# An antibody Fv against a Hyphomicrobiales head decoration protein

The starting design is an antibody Fv that meets its target, a head decoration protein from Hyphomicrobiales, mainly through the heavy chain. Its first two binding loops lie against an arginine-rich helix, and the third reaches neighbouring strands and loops. The structures are computer models, and every binding effect is predicted from them rather than measured.

Target sequence: MTAADTPTAAIARLEGALARRGETVTIRRYTAATGTPRPKTDVAGIKAHVRAVRADELVGSITQNDSKVIMSPTGISALLPLRKGDKVLVADAEKNVEFASHIRVQDVLVRIELTVTG

Starting design: VH: EVQLQQSGAEVVRSGASVKLSCTASGFDIDFFLMHWVKQRPEKGLEWIGWIFDPDDTSYVPKFQGKATMTADTSSNTAYLQLSSLTSEDTAVYYCNARGPDFGGREDYWGQGTLVTVSA VL: DIVMTQSQKFMSTSVGDRVSITCKASQNVGSYVAWYQQKPGQSPKLMIYSASNRYTGVPDRFTGSGSGTDFTLTISNMQSEDLADYFCQQLYSDHYTFGAGTKLELK

Predicted starting complex, target first:
Amino acid sequence: MTAADTPTAAIARLEGALARRGETVTIRRYTAATGTPRPKTDVAGIKAHVRAVRADELVGSITQNDSKVIMSPTGISALLPLRKGDKVLVADAEKNVEFASHIRVQDVLVRIELTVTG
Amino acid sequence: EVQLQQSGAEVVRSGASVKLSCTASGFDIDFFLMHWVKQRPEKGLEWIGWIFDPDDTSYVPKFQGKATMTADTSSNTAYLQLSSLTSEDTAVYYCNARGPDFGGREDYWGQGTLVTVSA
Amino acid sequence: DIVMTQSQKFMSTSVGDRVSITCKASQNVGSYVAWYQQKPGQSPKLMIYSASNRYTGVPDRFTGSGSGTDFTLTISNMQSEDLADYFCQQLYSDHYTFGAGTKLELK
Repeated sequence: MTAADTPTAAIARLEGALARRGETVTIRRYTAATGTPRPKTDVAGIKAHVRAVRADELVGSITQNDSKVIMSPTGISALLPLRKGDKVLVADAEKNVEFASHIRVQDVLVRIELTVTG
Repeated sequence: EVQLQQSGAEVVRSGASVKLSCTASGFDIDFFLMHWVKQRPEKGLEWIGWIFDPDDTSYVPKFQGKATMTADTSSNTAYLQLSSLTSEDTAVYYCNARGPDFGGREDYWGQGTLVTVSA
Repeated sequence: DIVMTQSQKFMSTSVGDRVSITCKASQNVGSYVAWYQQKPGQSPKLMIYSASNRYTGVPDRFTGSGSGTDFTLTISNMQSEDLADYFCQQLYSDHYTFGAGTKLELK
């Protein structure tokens, strides 16, 4: 088995690229429906790759004006699994998670891809 | 749109070297394994190797010393250098980008570059 | 190196037919097999990965099957745009190898 075929290698490559090229986001989960301010849990300082949705990723109401947010599972374990209703702060703008894909290699979580709107 | 644009056809003399380029648009090559594949009409497809970064590469043994893969993230371009060219190096060379989770989610191909080695 | 053998270099077919292209590995490669389509003057296109998973945008009429040493790409209800060369590839070892290809032609 080559290094390219292991979950450890997949995570390490993703984290290396995120460290070099990622932007800093905050993952947010509101813990109550109301409040002033609404109660929430934030995990800040997360390096993520933020890009436009590609034409081959269109589903439902998602357009190419929406974004993909790609991150390593490391550092966000307290909020895993991520889900619709969670938020991502990109450049201080709150985006709505519409879909969350949890990508596994050999039954190990290696990458999370969020489709975000707003 | 996603695109891998490869450099133009090359006619080079035996014994020389050539450096081929593969420039990505619509995605960042830092997040991909950049593969190179050789194709000769009667000999089919041969995998050369991949590069993720200077310290994380893989080469098929027959291409060790023949091929050198590099990448420049500032220009979003991968390179394949072929040295000590012979007639056996005449082929079309493709670049291919795959996500680090082993394909199936992102798989992008360049249009290919013809290298012709003359005597 | 692991040899991937596509025993038929050419296959004659008609629109609407069911076509099966085979690939045999020289050793057990699990499900680490991909299938590519290539038309004249074009780069290869990934059709099937991990032996049986369709790549994004690949029509339902393409089905991959097999594991271990024997693999099959099946095209149901063959269409004129499916006329191409088809290659299998093993990704089990770090020396990824391709089959020699099978060219689909109209009879």

Residues are numbered sequentially along each chain, not by an antibody numbering scheme. Each round alters the current lead, initially the starting design, and is compared with it.

## Aromatic contacts and the target's Arg111

Round 1 combines heavy-chain F52R with light-chain Y32R/Y96R. Heavy-chain Phe52 rests against target Arg13, while light-chain Tyr32 grazes target Met1 and Gln106, and Tyr96 grazes target Thr2 and Asp5. Is this bad news for predicted binding?

Result: Yes, predicted binding suffers badly. No reliable pose emerges. An arginine facing target Arg13 may be repelled, but the replacements cannot be judged separately.

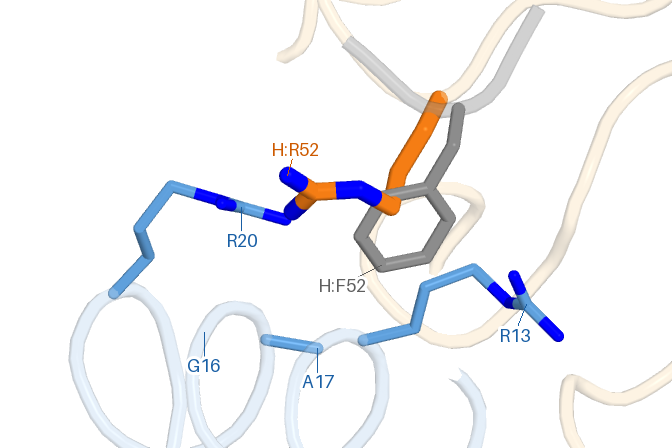
Heavy-chain F52R near target Arg13, Ala17 and Arg20, with the old side chain gray, the new one orange and target residues blue. The close-ups each come from a single predicted structure, whose polar contacts are dashed; only those that persist from model to model count as bonds in the text.

Round 2 makes heavy-chain F27H/F31M/Y108W. Phe27 brushes target Arg54, Tyr108 hydrogen-bonds to it, and Phe31 nestles among target Ala17, Leu18, Arg21 and His49. Is the variant predicted to gain or lose affinity?

Result: It loses predicted affinity. His27 still brushes the target, Met31 makes only faint contacts, and Trp108 makes no steady one. Salt bridges to target Arg54 and Arg111 also disappear, so looser packing and lost polar contacts probably share the cost.

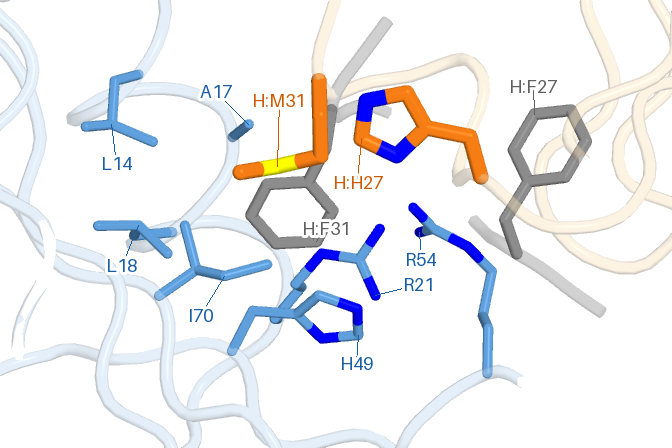
Heavy-chain F31M/F27H with target Ala17, Leu18, Arg21, His49 and Arg54.

Round 3 tries heavy-chain D101E, where Asp101 forms a salt bridge with target Arg111. What would you expect?

Result: Binding is expected to stay roughly unchanged. Glu101 only skims the arginine, but keeping the negative charge nearby may be enough.

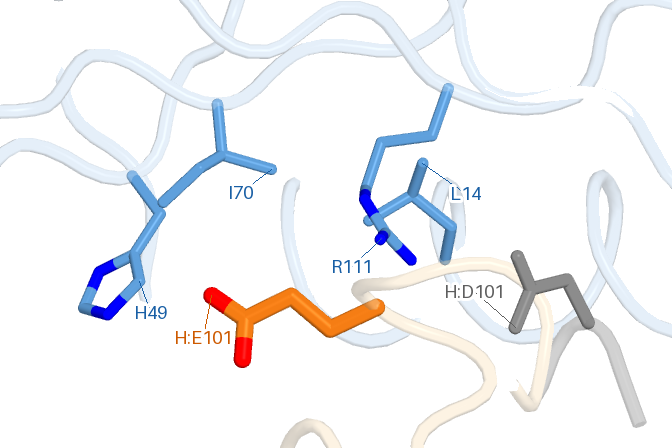
Heavy-chain D101E near target Arg111, with the old binder laid onto the new pose.

Round 4 joins heavy-chain D101E/R105K to light-chain L91I. Besides Asp101's bridge, this affects heavy-chain Arg105, which leans on target Ile103 near the like-charged Arg111, and light-chain Leu91, which grazes target Asp5. Is weaker binding predicted?

Result: No, comparable binding is predicted. Glu101 now bridges to target Arg111, Lys105 has no lasting contact, and Ile91 stays peripheral. These conservative replacements seem tolerated together, and the starting design remains the current lead.

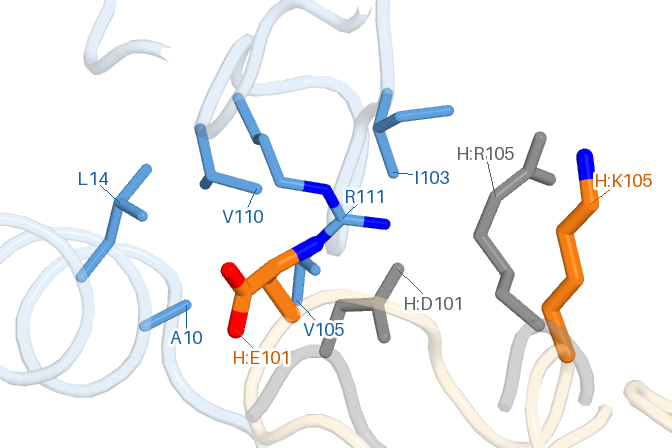
Heavy-chain D101E/R105K with target Ile103, Val105 and Arg111.

## The target's N-terminal loop and helix arginines

Round 5 makes light-chain Y32R/Y92H. Tyr32 lightly touches target Met1 and Gln106, and Tyr92 has no regular partner. What is the predicted consequence for binding?

Result: Predicted binding is enhanced, and this becomes the current lead. Arg32 forms a salt bridge with target Asp5, while His92 makes no steady contact. The new charge pair is the likely reason, though neither replacement is tested alone.

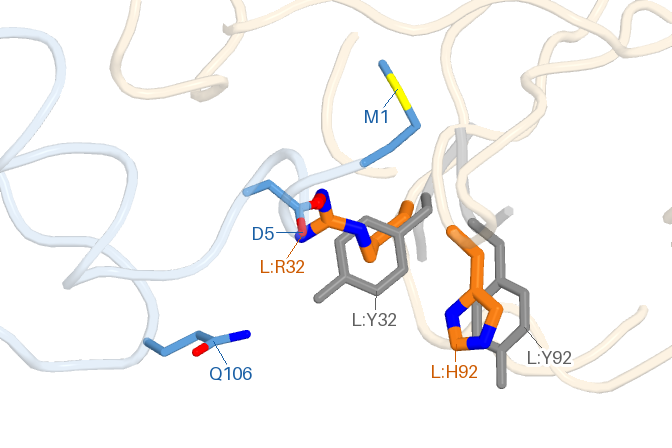
Light-chain Y32R/Y92H with target Met1, Asp5 and Gln106.

Round 6 introduces heavy-chain D56Y, replacing an aspartate that pairs with target Arg13. Is binding predicted to drop?

Result: Yes, it is predicted to drop steeply. The model finds no dependable pose. Tyrosine removes the charge and adds bulk, and either could be responsible.

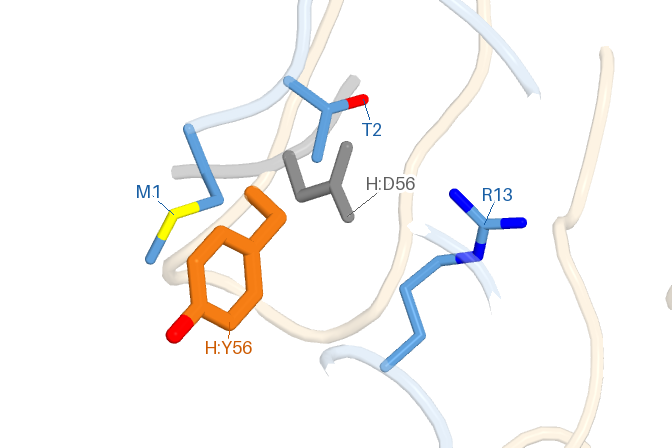
Heavy-chain D56Y with target Met1, Thr2 and Arg13.

Round 7 pairs heavy-chain D28S with light-chain D94G. Asp28 has a salt bridge to target Arg21, and Asp94 just reaches target Ala4. Is this bad news?

Result: No, the prediction is neutral, and the lead stays. Ser28 only brushes the arginine, Gly94 loses contact, and light-chain Tyr96 gains a hydrogen bond to target Asp5. The lost bridge may matter little, or the new bond may offset it.

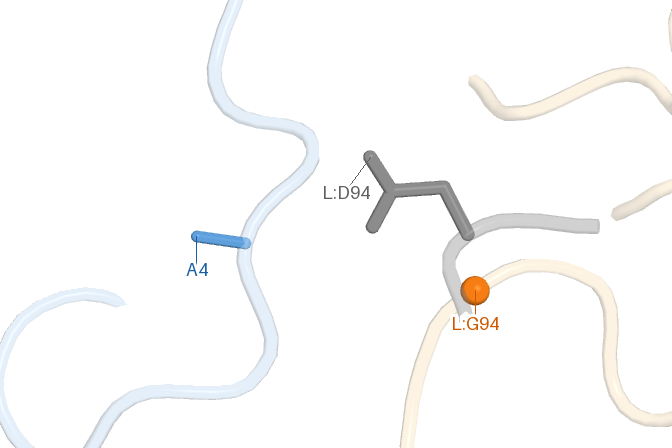
Light-chain D94G beside target Ala4.

Round 8 tries heavy-chain D56Q, again replacing the salt-bridge partner of target Arg13. Is predicted affinity gained or lost?

Result: Much of the predicted affinity is lost. Gln56 hardly meets the arginine. Since a neutral polar residue also does poorly, the missing negative charge probably explains both outcomes at this position.

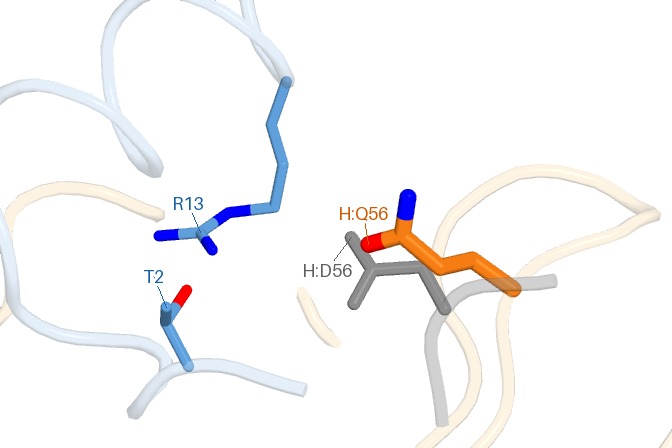
Heavy-chain D56Q with target Thr2 and Arg13.

Round 9 combines heavy-chain F31L/E106F with light-chain R32N. Phe31 sits between the target's helix and His49, Glu106 bridges to target Arg54 and Arg111, and Arg32 pairs with target Asp5. What would you expect?

Result: Far weaker binding is predicted. The pose shifts, with Leu31 against target His49 and making a backbone hydrogen bond with target Arg111. Phe106 and Asn32 find no steady partners, and heavy-chain Asp101 loses its bridge. Removing charge pairs and helix packing together probably unseats the antibody.

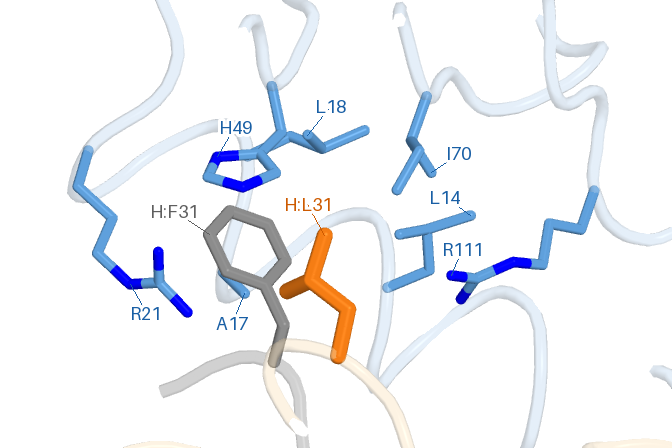
Heavy-chain F31L with target Ala17, Leu18, Arg21, His49 and Arg111.

## The helix face and the third loop of each chain

Round 10 makes heavy-chain P100F, where Pro100 lies against target Arg13. Is the variant expected to bind less well than the current lead?

Result: No, better binding is predicted, and this becomes the current lead. Phe100 spans target Ala10, Arg13 and Leu14, and heavy-chain Phe102 gains contact with target Thr6 and Val105. The ring appears to cover nonpolar helix surface beyond proline's reach, outweighing the loss of heavy-chain Glu106's bridge to target Arg111.

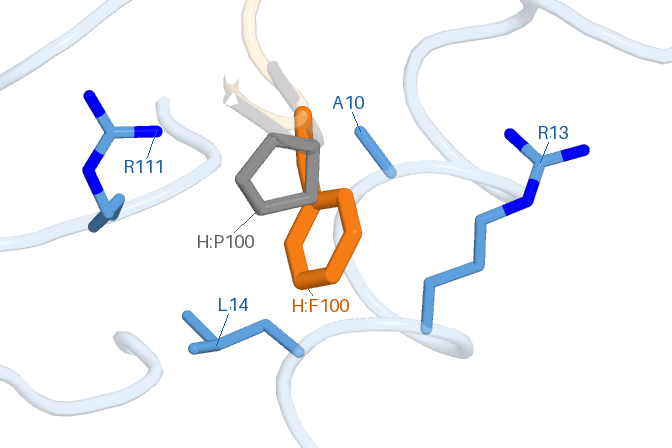
Heavy-chain P100F with target Ala10, Arg13, Leu14 and Arg111.

Round 11 pairs heavy-chain F31R with light-chain R32K. Phe31 now contacts target Leu14 as well as Ala17, Leu18, Arg21 and His49, and Arg32 bridges to target Asp5. What follows for predicted binding?

Result: Predicted binding is greatly reduced, with no trustworthy pose. Lysine keeps its position's charge, so the likelier cause is placing arginine in a largely nonpolar site beside target Arg21, though this is not isolated.

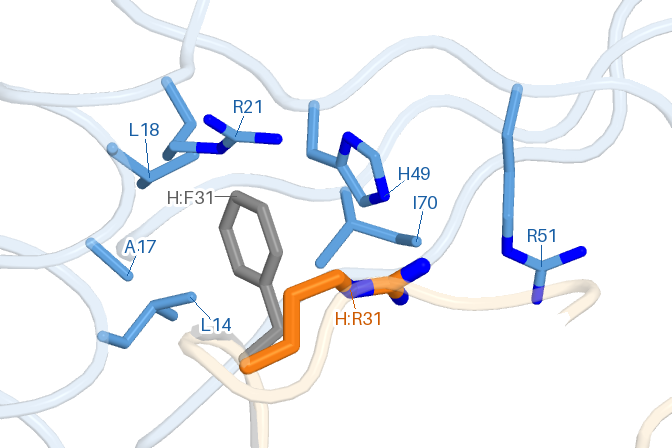
Heavy-chain F31R near target Leu14, Leu18, Arg21 and His49, with the variant laid onto the earlier design's pose.

Round 12 introduces heavy-chain D107N and light-chain L91S/H95T. Leu91 grazes target Asp5, while Asp107 and His95 have no steady hold on the target. Is binding predicted to drop?

Result: No, it is predicted to rise, making this the current lead. None of the new residues touches the target consistently, although light-chain Asp94 now rests on target Thr2. The contacts do not really explain the gain.

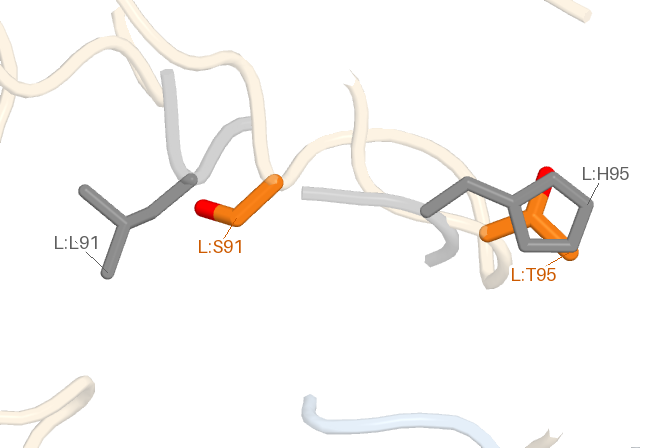
Light-chain L91S/H95T, with no target residue close enough to be drawn.

Round 13 makes heavy-chain F102L/R105Y and light-chain D94Q. Phe102 fits among target Asp5, Thr6, Pro7, Val105 and Gln106, Arg105 leans on target Ile103, and Asp94 meets target Thr2. Is this bad news?

Result: Yes, predicted binding suffers heavily. Leu102 retains only target Asp5, Tyr105 still meets target Ile103, and Gln94 makes glancing contacts. Losing the phenylalanine's broad packing is the most plausible cause among these replacements.

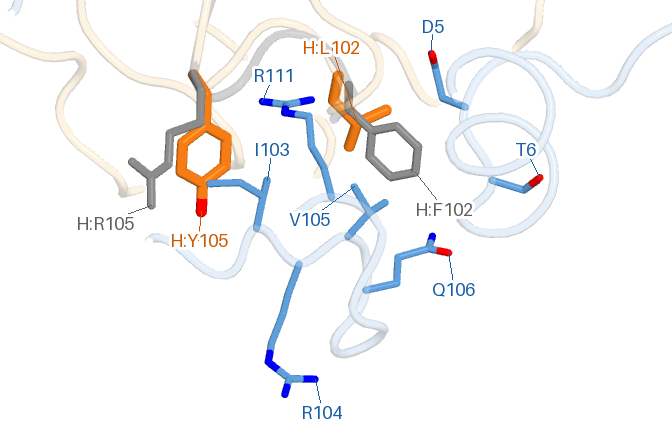
Heavy-chain F102L/R105Y with target Asp5, Thr6, Ile103, Val105 and Gln106.

## The first and third heavy-chain loops

Round 14 tries heavy-chain L33Y, where Leu33 sits against target Asp5 and Arg13. Does the variant gain or lose predicted affinity?

Result: Predicted affinity falls sharply. Tyr33 touches and hydrogen-bonds to target Arg13, but heavy-chain Phe100 leaves target Ala10, and the bridge to target Arg111 passes from heavy-chain Asp101 to Glu106. The larger ring probably crowds its neighbours, costing more than the hydrogen bond returns.

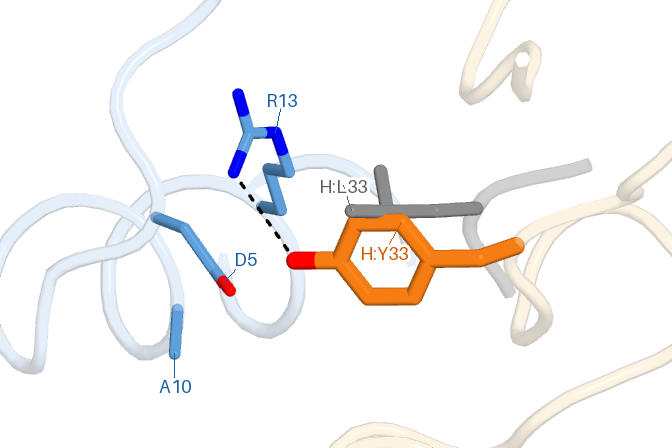
Heavy-chain L33Y with target Asp5, Ala10 and Arg13.

Round 15 makes heavy-chain G26F, replacing a glycine that brushes target Arg54. What would you expect?

Result: Binding is expected to weaken. Phe26 gets no better grip, while contacts elsewhere rearrange: heavy-chain Asp53 gains a bridge to target Arg20, Asp101 loses its bridge, and Phe102 leaves target Pro7. Glycine may permit a loop shape that phenylalanine strains.

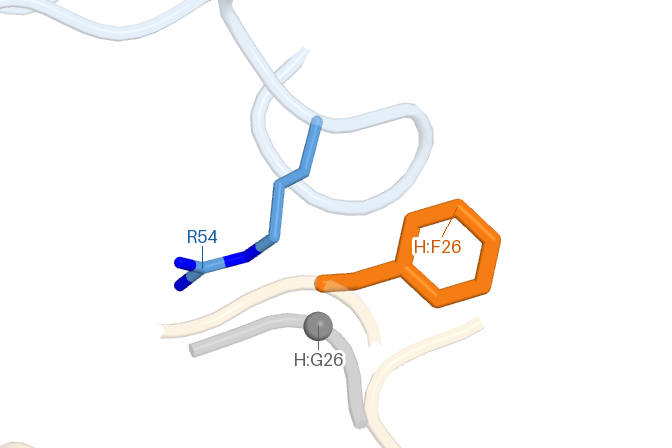
Heavy-chain G26F beside target Arg54.

Round 16 makes heavy-chain F100G, where Phe100 covers target Ala10, Arg13 and Leu14. Is the variant expected to bind less well than the current lead?

Result: Yes, weaker binding is predicted. Gly100 merely skims target Arg111, and heavy-chain Asp101 loses its bridge there. Heavy-chain Phe102 reaches target Ala10 but apparently cannot make up for the missing ring, which fits phenylalanine's advantage over proline.

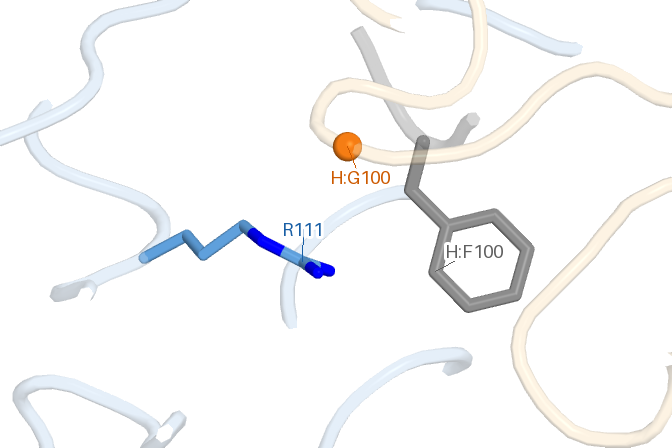
Heavy-chain F100G near target Arg111, with the old binder laid onto the new pose.

## The whole interface

The best design is the round 12 lead, carrying heavy-chain P100F/D107N and light-chain Y32R/L91S/Y92H/H95T. It is predicted to bind far better than the start, with a confidently modelled interface.

Final design: VH: EVQLQQSGAEVVRSGASVKLSCTASGFDIDFFLMHWVKQRPEKGLEWIGWIFDPDDTSYVPKFQGKATMTADTSSNTAYLQLSSLTSEDTAVYYCNARGFDFGGRENYWGQGTLVTVSA VL: DIVMTQSQKFMSTSVGDRVSITCKASQNVGSRVAWYQQKPGQSPKLMIYSASNRYTGVPDRFTGSGSGTDFTLTISNMQSEDLADYFCQQSHSDTYTFGAGTKLELK

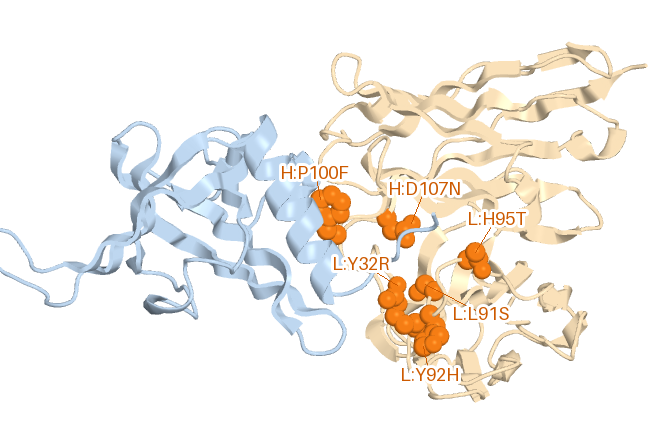
The final complex, with the target pale blue, the binder pale orange and side chains that differ from the start as orange spheres.

What does this target want? The predictions favor aromatic packing surrounded by acidic partners for its arginines. The clearest preferences are heavy-chain Phe100 on the helix face and the negative charge of heavy-chain Asp56 at target Arg13. Heavy-chain Phe31 and Phe52 on the helix, and Phe102 between the target's N-terminal segment and Val105, also look worth keeping, though they are only replaced in combinations.

Either aspartate or glutamate suits heavy-chain position 101, opposite target Arg111, and heavy-chain Glu106 and Tyr108 hold target Arg54. Light-chain Arg32 appears useful near target Asp5, whose backbone it hydrogen-bonds to in the final model.

The predictions argue against neutralising heavy-chain Asp56, stripping the ring from Phe100, or putting bulky rings in place of Gly26 or Leu33. More tentatively, they disfavor new positive charges facing the target's helix arginines.